The starting design was a 118-residue nanobody set against an Hsp20/alpha crystallin family protein from Lentzea. Its CDR2 and nearby framework lay along the target's strands, while CDR3 reached an adjoining patch of strands and loops. All structures and outcomes here were computed and have not been checked experimentally.

Target sequence: MTLMRFDPFRELDRLSEQAVRTPRALPMEAFRRGDRCIVALDLPGVDSKDVDVTVERNVVMVKARRDPLRHENDEVLIDERPHGEFSRQFFLGDMLAAGDLSAEFDRGVLVLTIPIAESSKPRKIEVAEQTTVNA

Starting design: QVQLVESGGGLVQPGGSLRLSCAASGFTFSRYAFNWYRQVPGQGLEWVTSIGRTGFPVYADSVKGRFTVSRDNPKSTVSLQMNSLKPEDTGVYYCMAYNPESPSDKHWGQGTQVTVSS

Backbone model:
């Protein structure tokens, strides 16, 4: 009479799924809508404070962190939610105005709005005119 | 009439801090995302940071960790806290309001000078 209190195949399957299936890339879609590109990344269960978006040149880096909901003393029965740090990096083409990028994070979805670059109109162009008009 | 007015610039020593403010009027503040740009002498306009309508910030790599952007929708203001300032942060800082639903709908402020030098 030996009853398996612990299913070793279930443990192997769980560990195997975690090791193989835990992608560091975030699910993403991107599409053009008129004069802008929309990029959406799914970050369910991630707090906005744990999402980081940076832009350098024309590269966007999205980093996110998801912590487990369980506490240290909780008995784990199923562990299919990926935890830890995730990142996704992607390149904006030269036609996109990276400096006009905006980000919205709501209901676990990060949405980036990137206008098509026509040519930035910097304020400095007005300041850099050749002459000041004398009163 | 749409108006953006930056303030809070000045002269500061390297390692110092400044807090810029952008006061907005003449449009529905909550419908706009905001950007900060800076004009470095002898160079083009450089994007610094963006803050979305939900308050989510994005930073250029050169300022990440040193600058913090925030918005106060009831007061119609955007703020830029600049810490650990370096001489290369010197420039005219511009606030820009931009409608994510209509990106050609954007408005610029007049700029505020930030000078970082000993």
């Amino acid at each position: 009479m030996t009853l398996m209190r612990f299913d070793p195949f279930r443990e192997l399957d769980r560990l195997s799924e975690q090791a193989v299936r835990t992608p560091r890339a975030l699910p993403m879609e991107a599409f053009r809508r008129g004069d802008r590109c929309i990029v959406a990344l799914d970050l369910p269960g991630v707090d906005s404070k744990d999402v980081d978006v940076t832009v350098e040149r024309n590269v966007v880096m999205v980093k996110a962190r998801r912590d487990p909901l369980r506490h240290e003393n909780d008995e784990v029965l199923i562990d299919e939610r990926p935890h830890g740090e995730f990142s996704r990096q992607f390149f904006l083409g030269d036609m996109l105005a990276a400096g006009d990028l905006s980000a919205e994070f709501d209901r676990g979805v990060l949405v980036l709005t990137i206008p098509i670059a026509e040519s930035s109109k910097p304020r400095k162009i007005e300041v850099a005119e050749q002459t000041t008009v004398n009163a | 009439q749409v108006q953006l007015v930056e303030s809070g610039g000045g002269l500061v020593q390297p390692g110092g801090s400044l807090r810029l403010s952008c006061a907005a009027s003449g449009f529905t503040f909550s419908r706009y995302a905001f950007n900060w740009y800076r004009q470095v002498p002898g160079q083009g306009l450089e994007w610094v940071t963006s803050i979305g309508r939900t308050g989510f910030p994005v930073y250029a790599d050169s300022v990440k960790g040193r600058f913090t952007v925030s918005r106060d929708n009831p007061k119609s203001t955007v703020s830029l806290q600049m810490n650990s300032l370096k001489p290369e942060d010197t420039g005219v800082y511009y606030c820009m309001a931009y409608n994510p639903e209509s990106p050609s709908d954007k408005h610029w402020g007049q700029g505020t000078q930030v000078t970082v030098s000993s």

Numbering runs sequentially along each chain, not by an antibody scheme. Residues belong to the binder unless marked as the target's.

The first step combined Asn35Gln, Thr54Lys and Ser102Tyr. Asn35 had hydrogen-bonded to the backbone of target Gly99, Thr54 to target Glu104 and Phe105, and Ser102 had grazed target Arg36. Predicted affinity was reduced, and the starting design remained the parent sequence. The variant could not be placed reliably; longer side chains may have spoiled the short-range hydrogen bonds.

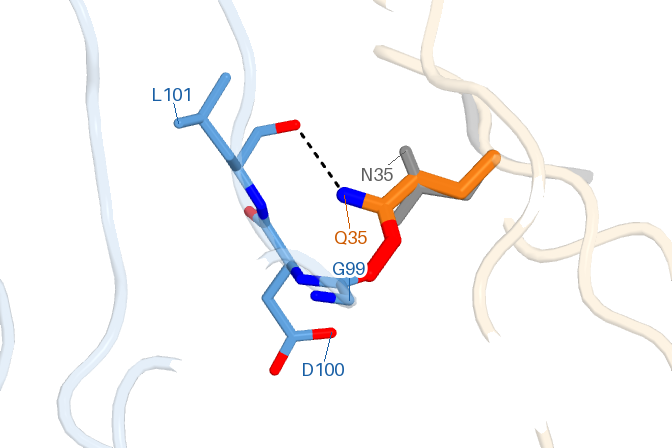
Asn35Gln near target Gly99, Asp100 and Leu101, with the old side chain gray, the new one orange and target residues blue. Each close-up shows one of several predicted models, with close polar atoms joined by dashes; the description keeps to bonds found in a majority of the models.

Ser50Tyr, Tyr98Ile and Ser104Asn followed. Ser50 had bonded to the backbone of target Leu101, Tyr98 had lain against target Asp100 and Pro115, and Ser104 had brushed target Asp35. Modelled engagement waned sharply. No dependable pose emerged, perhaps because tyrosine crowded the small serine's site.

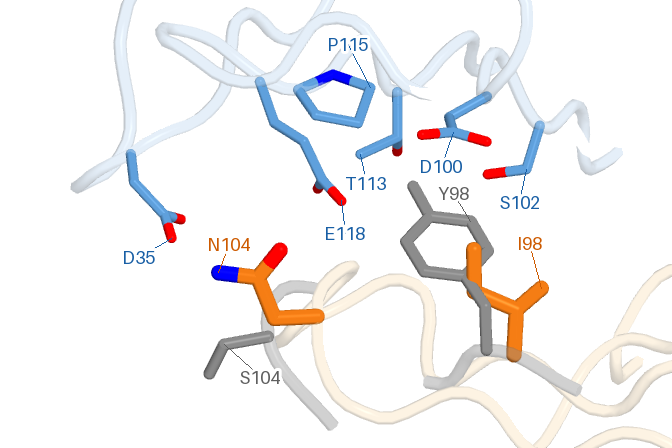
Tyr98Ile and Ser104Asn near target Asp35, Asp100 and Pro115.

Step 3 paired Tyr98Ile with Tyr59Met and Pro103Phe. Tyr59 had made a backbone-to-backbone hydrogen bond with target Val55, and Pro103 had rested on target Asp35, Arg36 and Pro115. The binder was predicted to bind far more loosely. Its placement was uncertain, and the recurring isoleucine, without tyrosine's ring or hydroxyl, was one suspect.

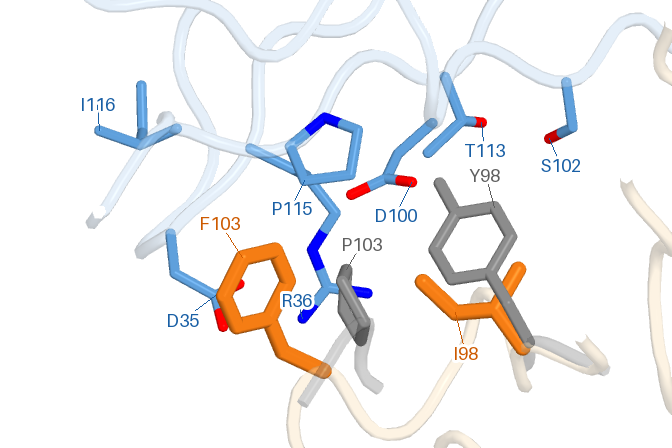
Tyr98Ile and Pro103Phe, overlaid on the parent pose, near target Arg36, Asp100 and Pro115.

Gly52Leu, Tyr59Arg and Ser102Gln altered a glycine skirting target Ala103 and Glu104, the backbone partner of target Val55, and a serine near target Arg36. The variant was expected to come out far behind the parent sequence. It found no settled position, possibly for lack of room for a side chain at 52.

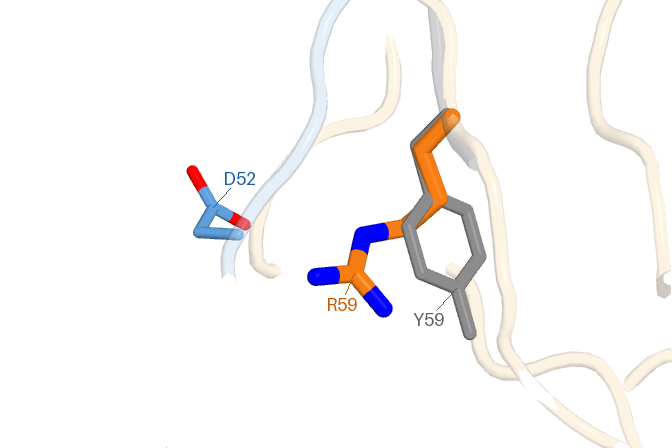
Tyr59Arg, overlaid on the parent pose, near target Asp52.

Step 5 introduced Gly52Ala, Phe56Tyr and Glu101Asp. Besides the glycine, these replaced a ring nestled among target Val51, Val53, Ala103, Phe105 and Leu110, and a residue whose backbone bonded to target Arg36. Computed affinity fell steeply. The pose was unresolved; burying a hydroxyl in that hydrophobic patch may have been costly.

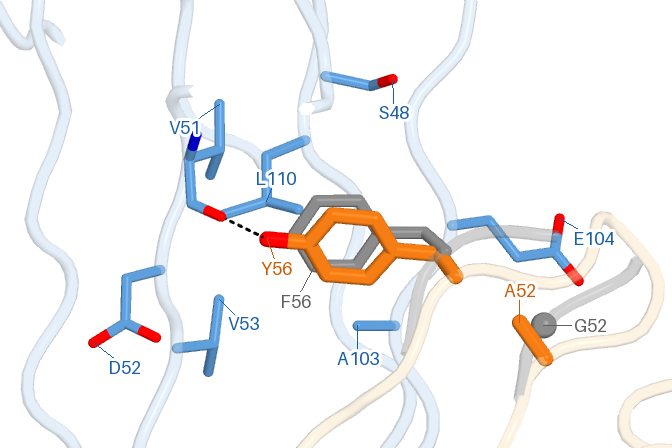
Phe56Tyr and Gly52Ala near target Val51, Val53, Ala103 and Leu110.

Phe56Tyr returned with Arg53Asn and Ser102Tyr. Arg53 had formed a salt bridge with target Glu104. Predicted engagement weakened greatly. With no trustworthy pose, the lost charge pair and the added hydroxyl at 56 were both plausible causes.

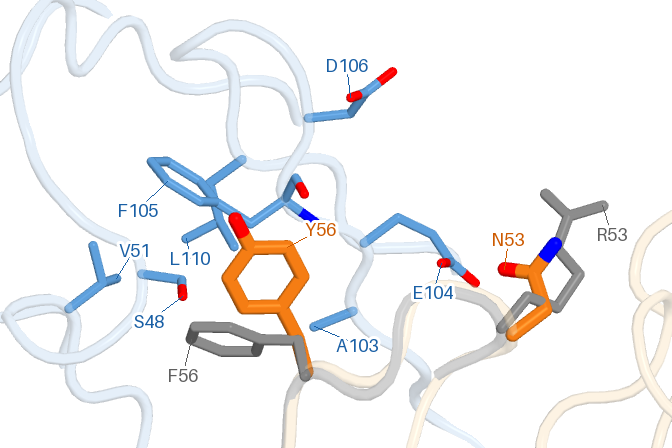
Phe56Tyr and Arg53Asn, overlaid on the parent pose, near target Glu104, Phe105 and Leu110.

Step 7 changed CDR3 through Pro100Lys, Pro103Lys and Ser104Gly. Pro100 had touched target Thr113 and bonded through its backbone to target Arg36, on which Pro103 also rested. Much looser binding was predicted. The complex was poorly defined, perhaps because the loop became more flexible and brought positive charges near that arginine.

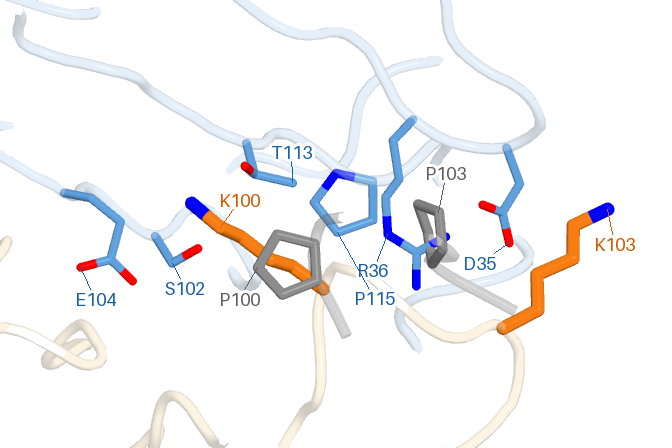
Pro100Lys and Pro103Lys near target Asp35, Arg36, Thr113 and Pro115.

Ser50Asn, Phe56Leu and Glu101Trp replaced the residues meeting target Leu101, the hydrophobic patch and target Arg36, respectively. This variant was expected to trail the parent sequence by a wide margin. It did not dock convincingly; leucine, although hydrophobic, may have covered the patch less fully than a flat ring.

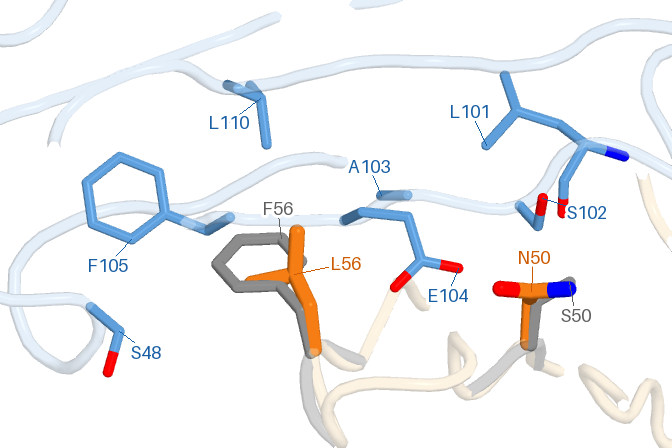
Phe56Leu and Ser50Asn, overlaid on the parent pose, near target Leu101, Ala103 and Phe105.

Step 9 brought together Thr54Asn, Met96Arg and Pro103Phe. Thr54 had bonded to target Glu104 and Phe105, Met96 had only skimmed target Asp100, and Pro103 had lain on target Asp35, Arg36 and Pro115. Predicted affinity improved, and all three swaps entered the parent sequence. Arg96 formed a salt bridge with target Asp100 and bonded to the backbone of target Gly99, while Phe103 kept the proline's partners. Asn54 retained the bond to target Phe105 but now only leaned on target Glu104. The new charge pair may have outweighed the loss of hydrogen bonds from Tyr37 and Trp47, though no swap was isolated.

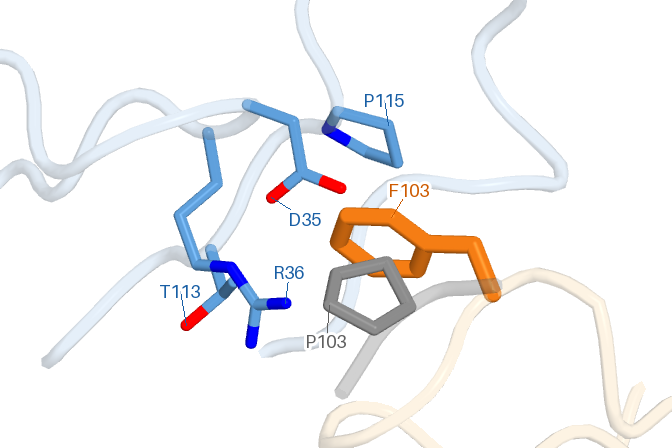
Pro103Phe near target Asp35, Arg36, Thr113 and Pro115.

Asn54Ser, Tyr98Trp and Phe103Pro came next, altering two of the new residues and a tyrosine that now touched target Asp100 and Ser102 and bonded to the backbone of target Leu101. Computed engagement dropped markedly. No reliable pose was found, so contacts could not identify the cause.

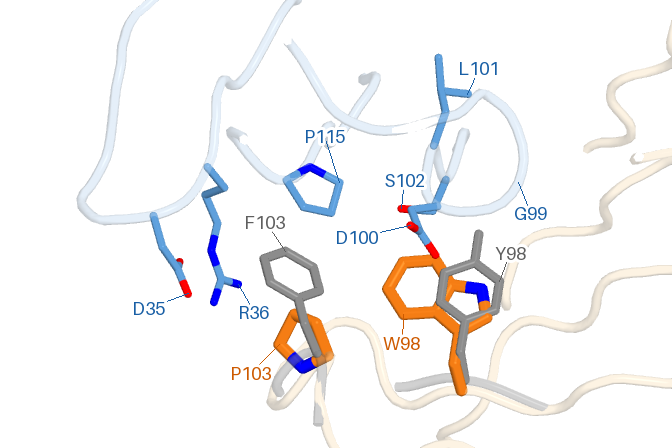
Tyr98Trp and Phe103Pro, overlaid on the parent pose, near target Arg36, Asp100, Leu101 and Pro115.

In step 11, Gly52Gln, Phe56Leu and Tyr98Phe changed the glycine beside target Ala103, the ring in the hydrophobic patch and the tyrosine bonded to target Leu101. The binder was modelled as binding much more weakly. Its position was doubtful, and crowding at 52 or poorer filling at 56 could again have been responsible.

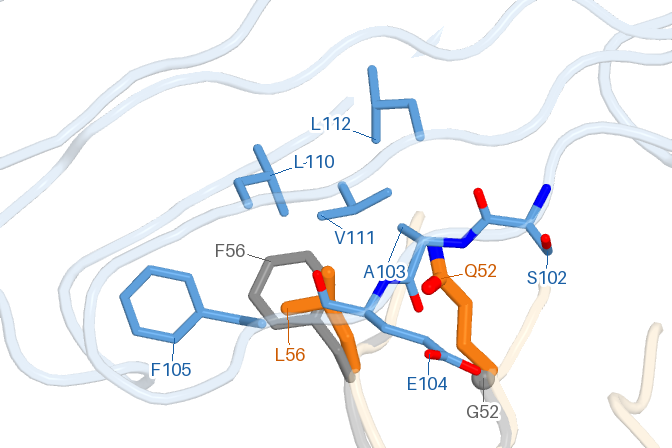
Phe56Leu and Gly52Gln, overlaid on the parent pose, near target Ala103, Phe105 and Leu110.

Phe56Gly, Val58Ile and Tyr98Gln removed the same two rings and enlarged a valine resting on target Val53. The variant was expected to fall well short of the parent sequence. No clear binding mode appeared, probably in part because glycine left the hydrophobic patch uncovered.

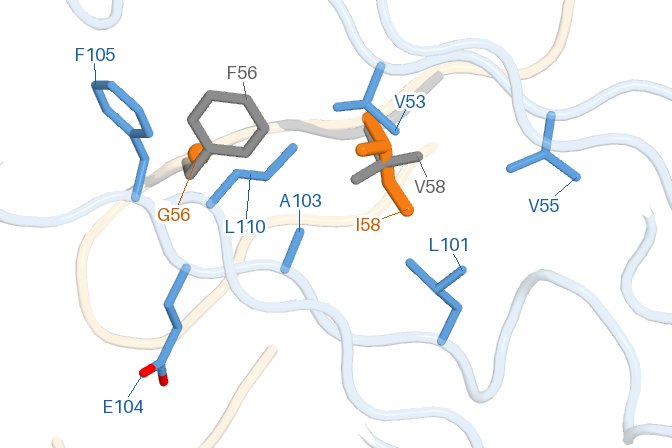
Phe56Gly and Val58Ile, overlaid on the parent pose, near target Val53, Phe105 and Leu110.

Step 13 comprised Asn35Leu, Ser50Pro and Glu101Asp. Asn35 still bonded to target Gly99, whereas Ser50 now only grazed target Gly99 and Leu101, and Glu101 brushed target Arg36. Predicted affinity was greatly reduced. The pose was indeterminate; proline may have distorted the strand leading into CDR2.

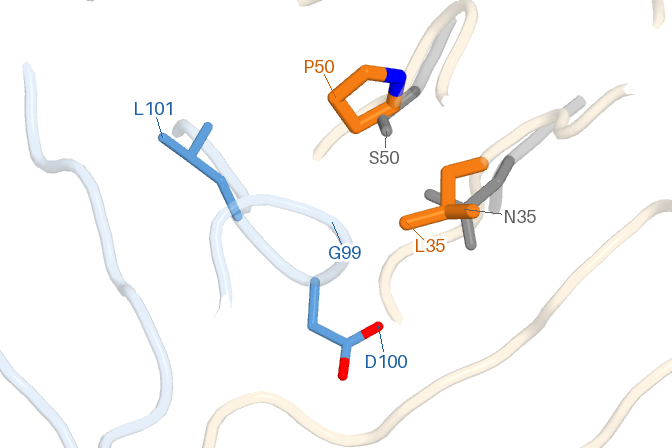
Asn35Leu and Ser50Pro near target Gly99, Asp100 and Leu101.

Asn35Arg, Arg53Lys and Arg96Lys replaced that asparagine and the arginines paired with target Glu104 and Asp100. Modelled engagement declined severely. The binder was not placed with confidence. Both lysines preserved charge, suggesting that side-chain shape or added bulk at 35 mattered.

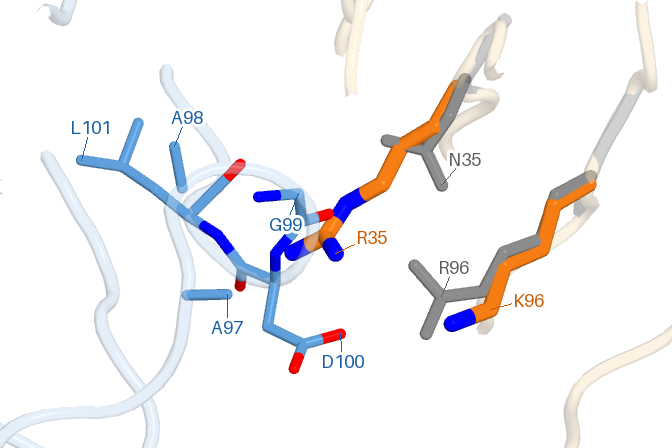
Asn35Arg and Arg96Lys, overlaid on the parent pose, near target Gly99 and Asp100.

Step 15 put beta-branched residues beside target Ala103, Phe105 and Leu101, respectively, through Gly52Val, Asn54Ile and Tyr98Thr. Far looser binding was computed. No credible arrangement emerged; among other possibilities, isoleucine's side chain could not hydrogen-bond to the backbone of target Phe105.

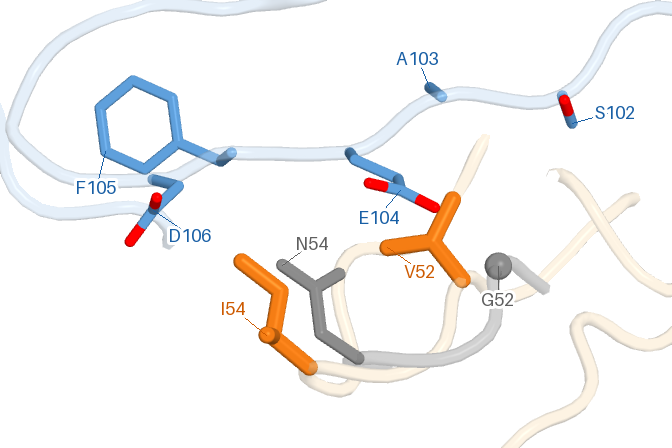
Asn54Ile and Gly52Val near target Ala103, Glu104 and Phe105.

Arg96His, Phe103Ser and Lys106Arg altered the salt bridge to target Asp100, the ring on target Asp35, Arg36 and Pro115, and a lysine now at the fringe of target Asp100. The variant was expected to come out behind the parent sequence. The pose shifted, with Arg106 taking over the salt bridge from the barely engaged His96 and Ser103 bonding to target Asp35. These gains may not have repaid the lost packing at 103 and the lost hydrogen bonds of Asn35 and Tyr98.

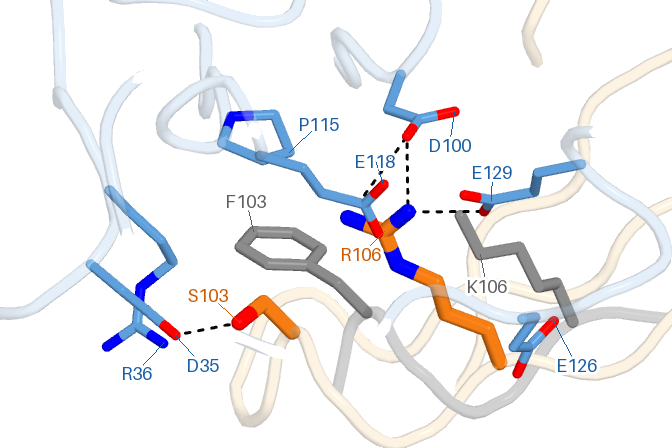
Phe103Ser and Lys106Arg near target Asp35, Arg36, Asp100 and Pro115.

Step 17 combined Ser50Thr, Asn54His and Val58Met, at positions facing target Leu101, Phe105 and Val53, respectively. Computed affinity was much lower. The pose remained uncertain, and since each swap added bulk, crowding along CDR2 was plausible.

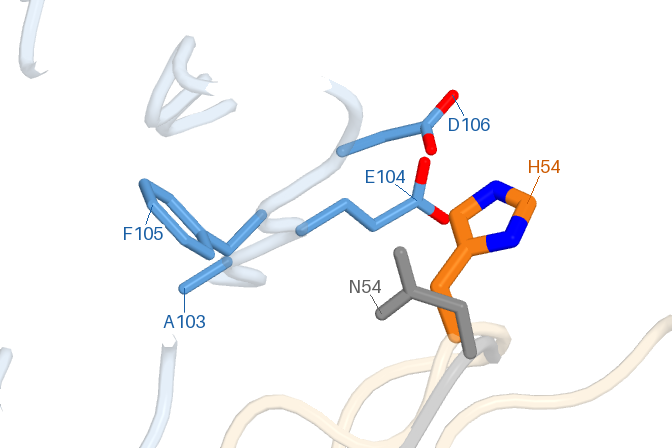
Asn54His, overlaid on the parent pose, near target Glu104 and Phe105.

Arg96Met, Tyr98Trp and Phe103Pro replaced the arginine paired with target Asp100, the tyrosine bonded to target Leu101, and the ring on target Asp35, Arg36 and Pro115. Predicted engagement intensified, and the swaps were kept. Met96 made no lasting contact and Pro103 retained the ring's partners, while Trp98 spread across target Leu101, Ser102, Thr113 and Pro115. Tyr37 and Ser50 regained hydrogen bonds to target Asp100 and Leu101, although Asn35 lost its bond. The broader indole may have supplied the gain, but it had also appeared with Pro103 in step 10, so its value seemed to depend on Asn54, Met96 or both.

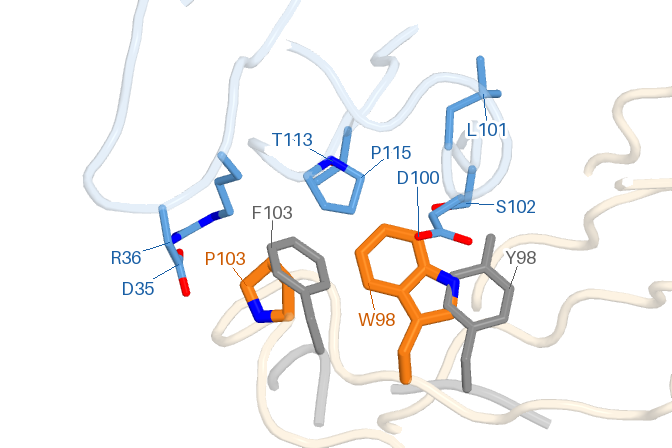
Tyr98Trp and Phe103Pro near target Arg36, Leu101, Ser102, Thr113 and Pro115.

This variant was the best overall, with a confidently modelled interface and far better predicted binding than the start, from which it differed only by Thr54Asn and Tyr98Trp.

Final design: QVQLVESGGGLVQPGGSLRLSCAASGFTFSRYAFNWYRQVPGQGLEWVTSIGRNGFPVYADSVKGRFTVSRDNPKSTVSLQMNSLKPEDTGVYYCMAWNPESPSDKHWGQGTQVTVSS

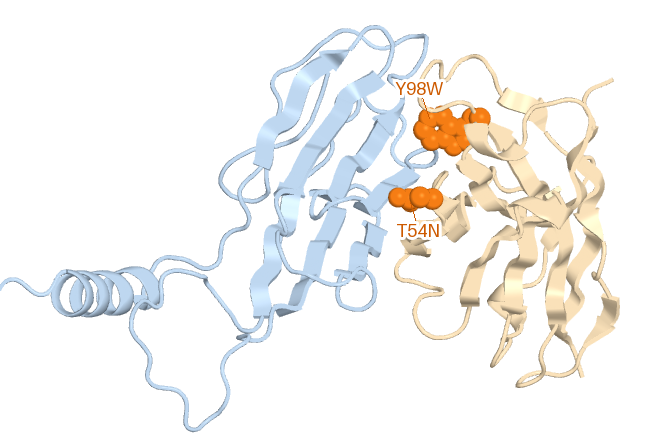
The final complex, with the target pale blue, the binder pale orange and side chains differing from the start as orange spheres.

For this target, the predictions favored Phe56 in the patch around target Val51, Val53, Ala103, Phe105 and Leu110, supported by Val58, and Trp98 across target Leu101, Ser102, Thr113 and Pro115, in the company of Asn54 and Met96. Polar contacts framed these rings: Arg53 and Lys64 paired with target Glu104 and Asp52, small polar residues at 50 and 54 bonded to the backbone of target Leu101 and Phe105, and Tyr37 reached target Asp100. The backbones of Tyr59 and Asp61 paired with target Val55, while Pro100, Glu101 and Pro103 held CDR3 against target Arg36.

The predictions disfavored variants that added a side chain at 52, replaced Phe56, Arg53, Ser50 or Asn35, put a non-aromatic residue at 98, or put lysine or serine at 103. Because swaps always came in threes, these cautions applied to combinations and did not establish the effect of any one residue.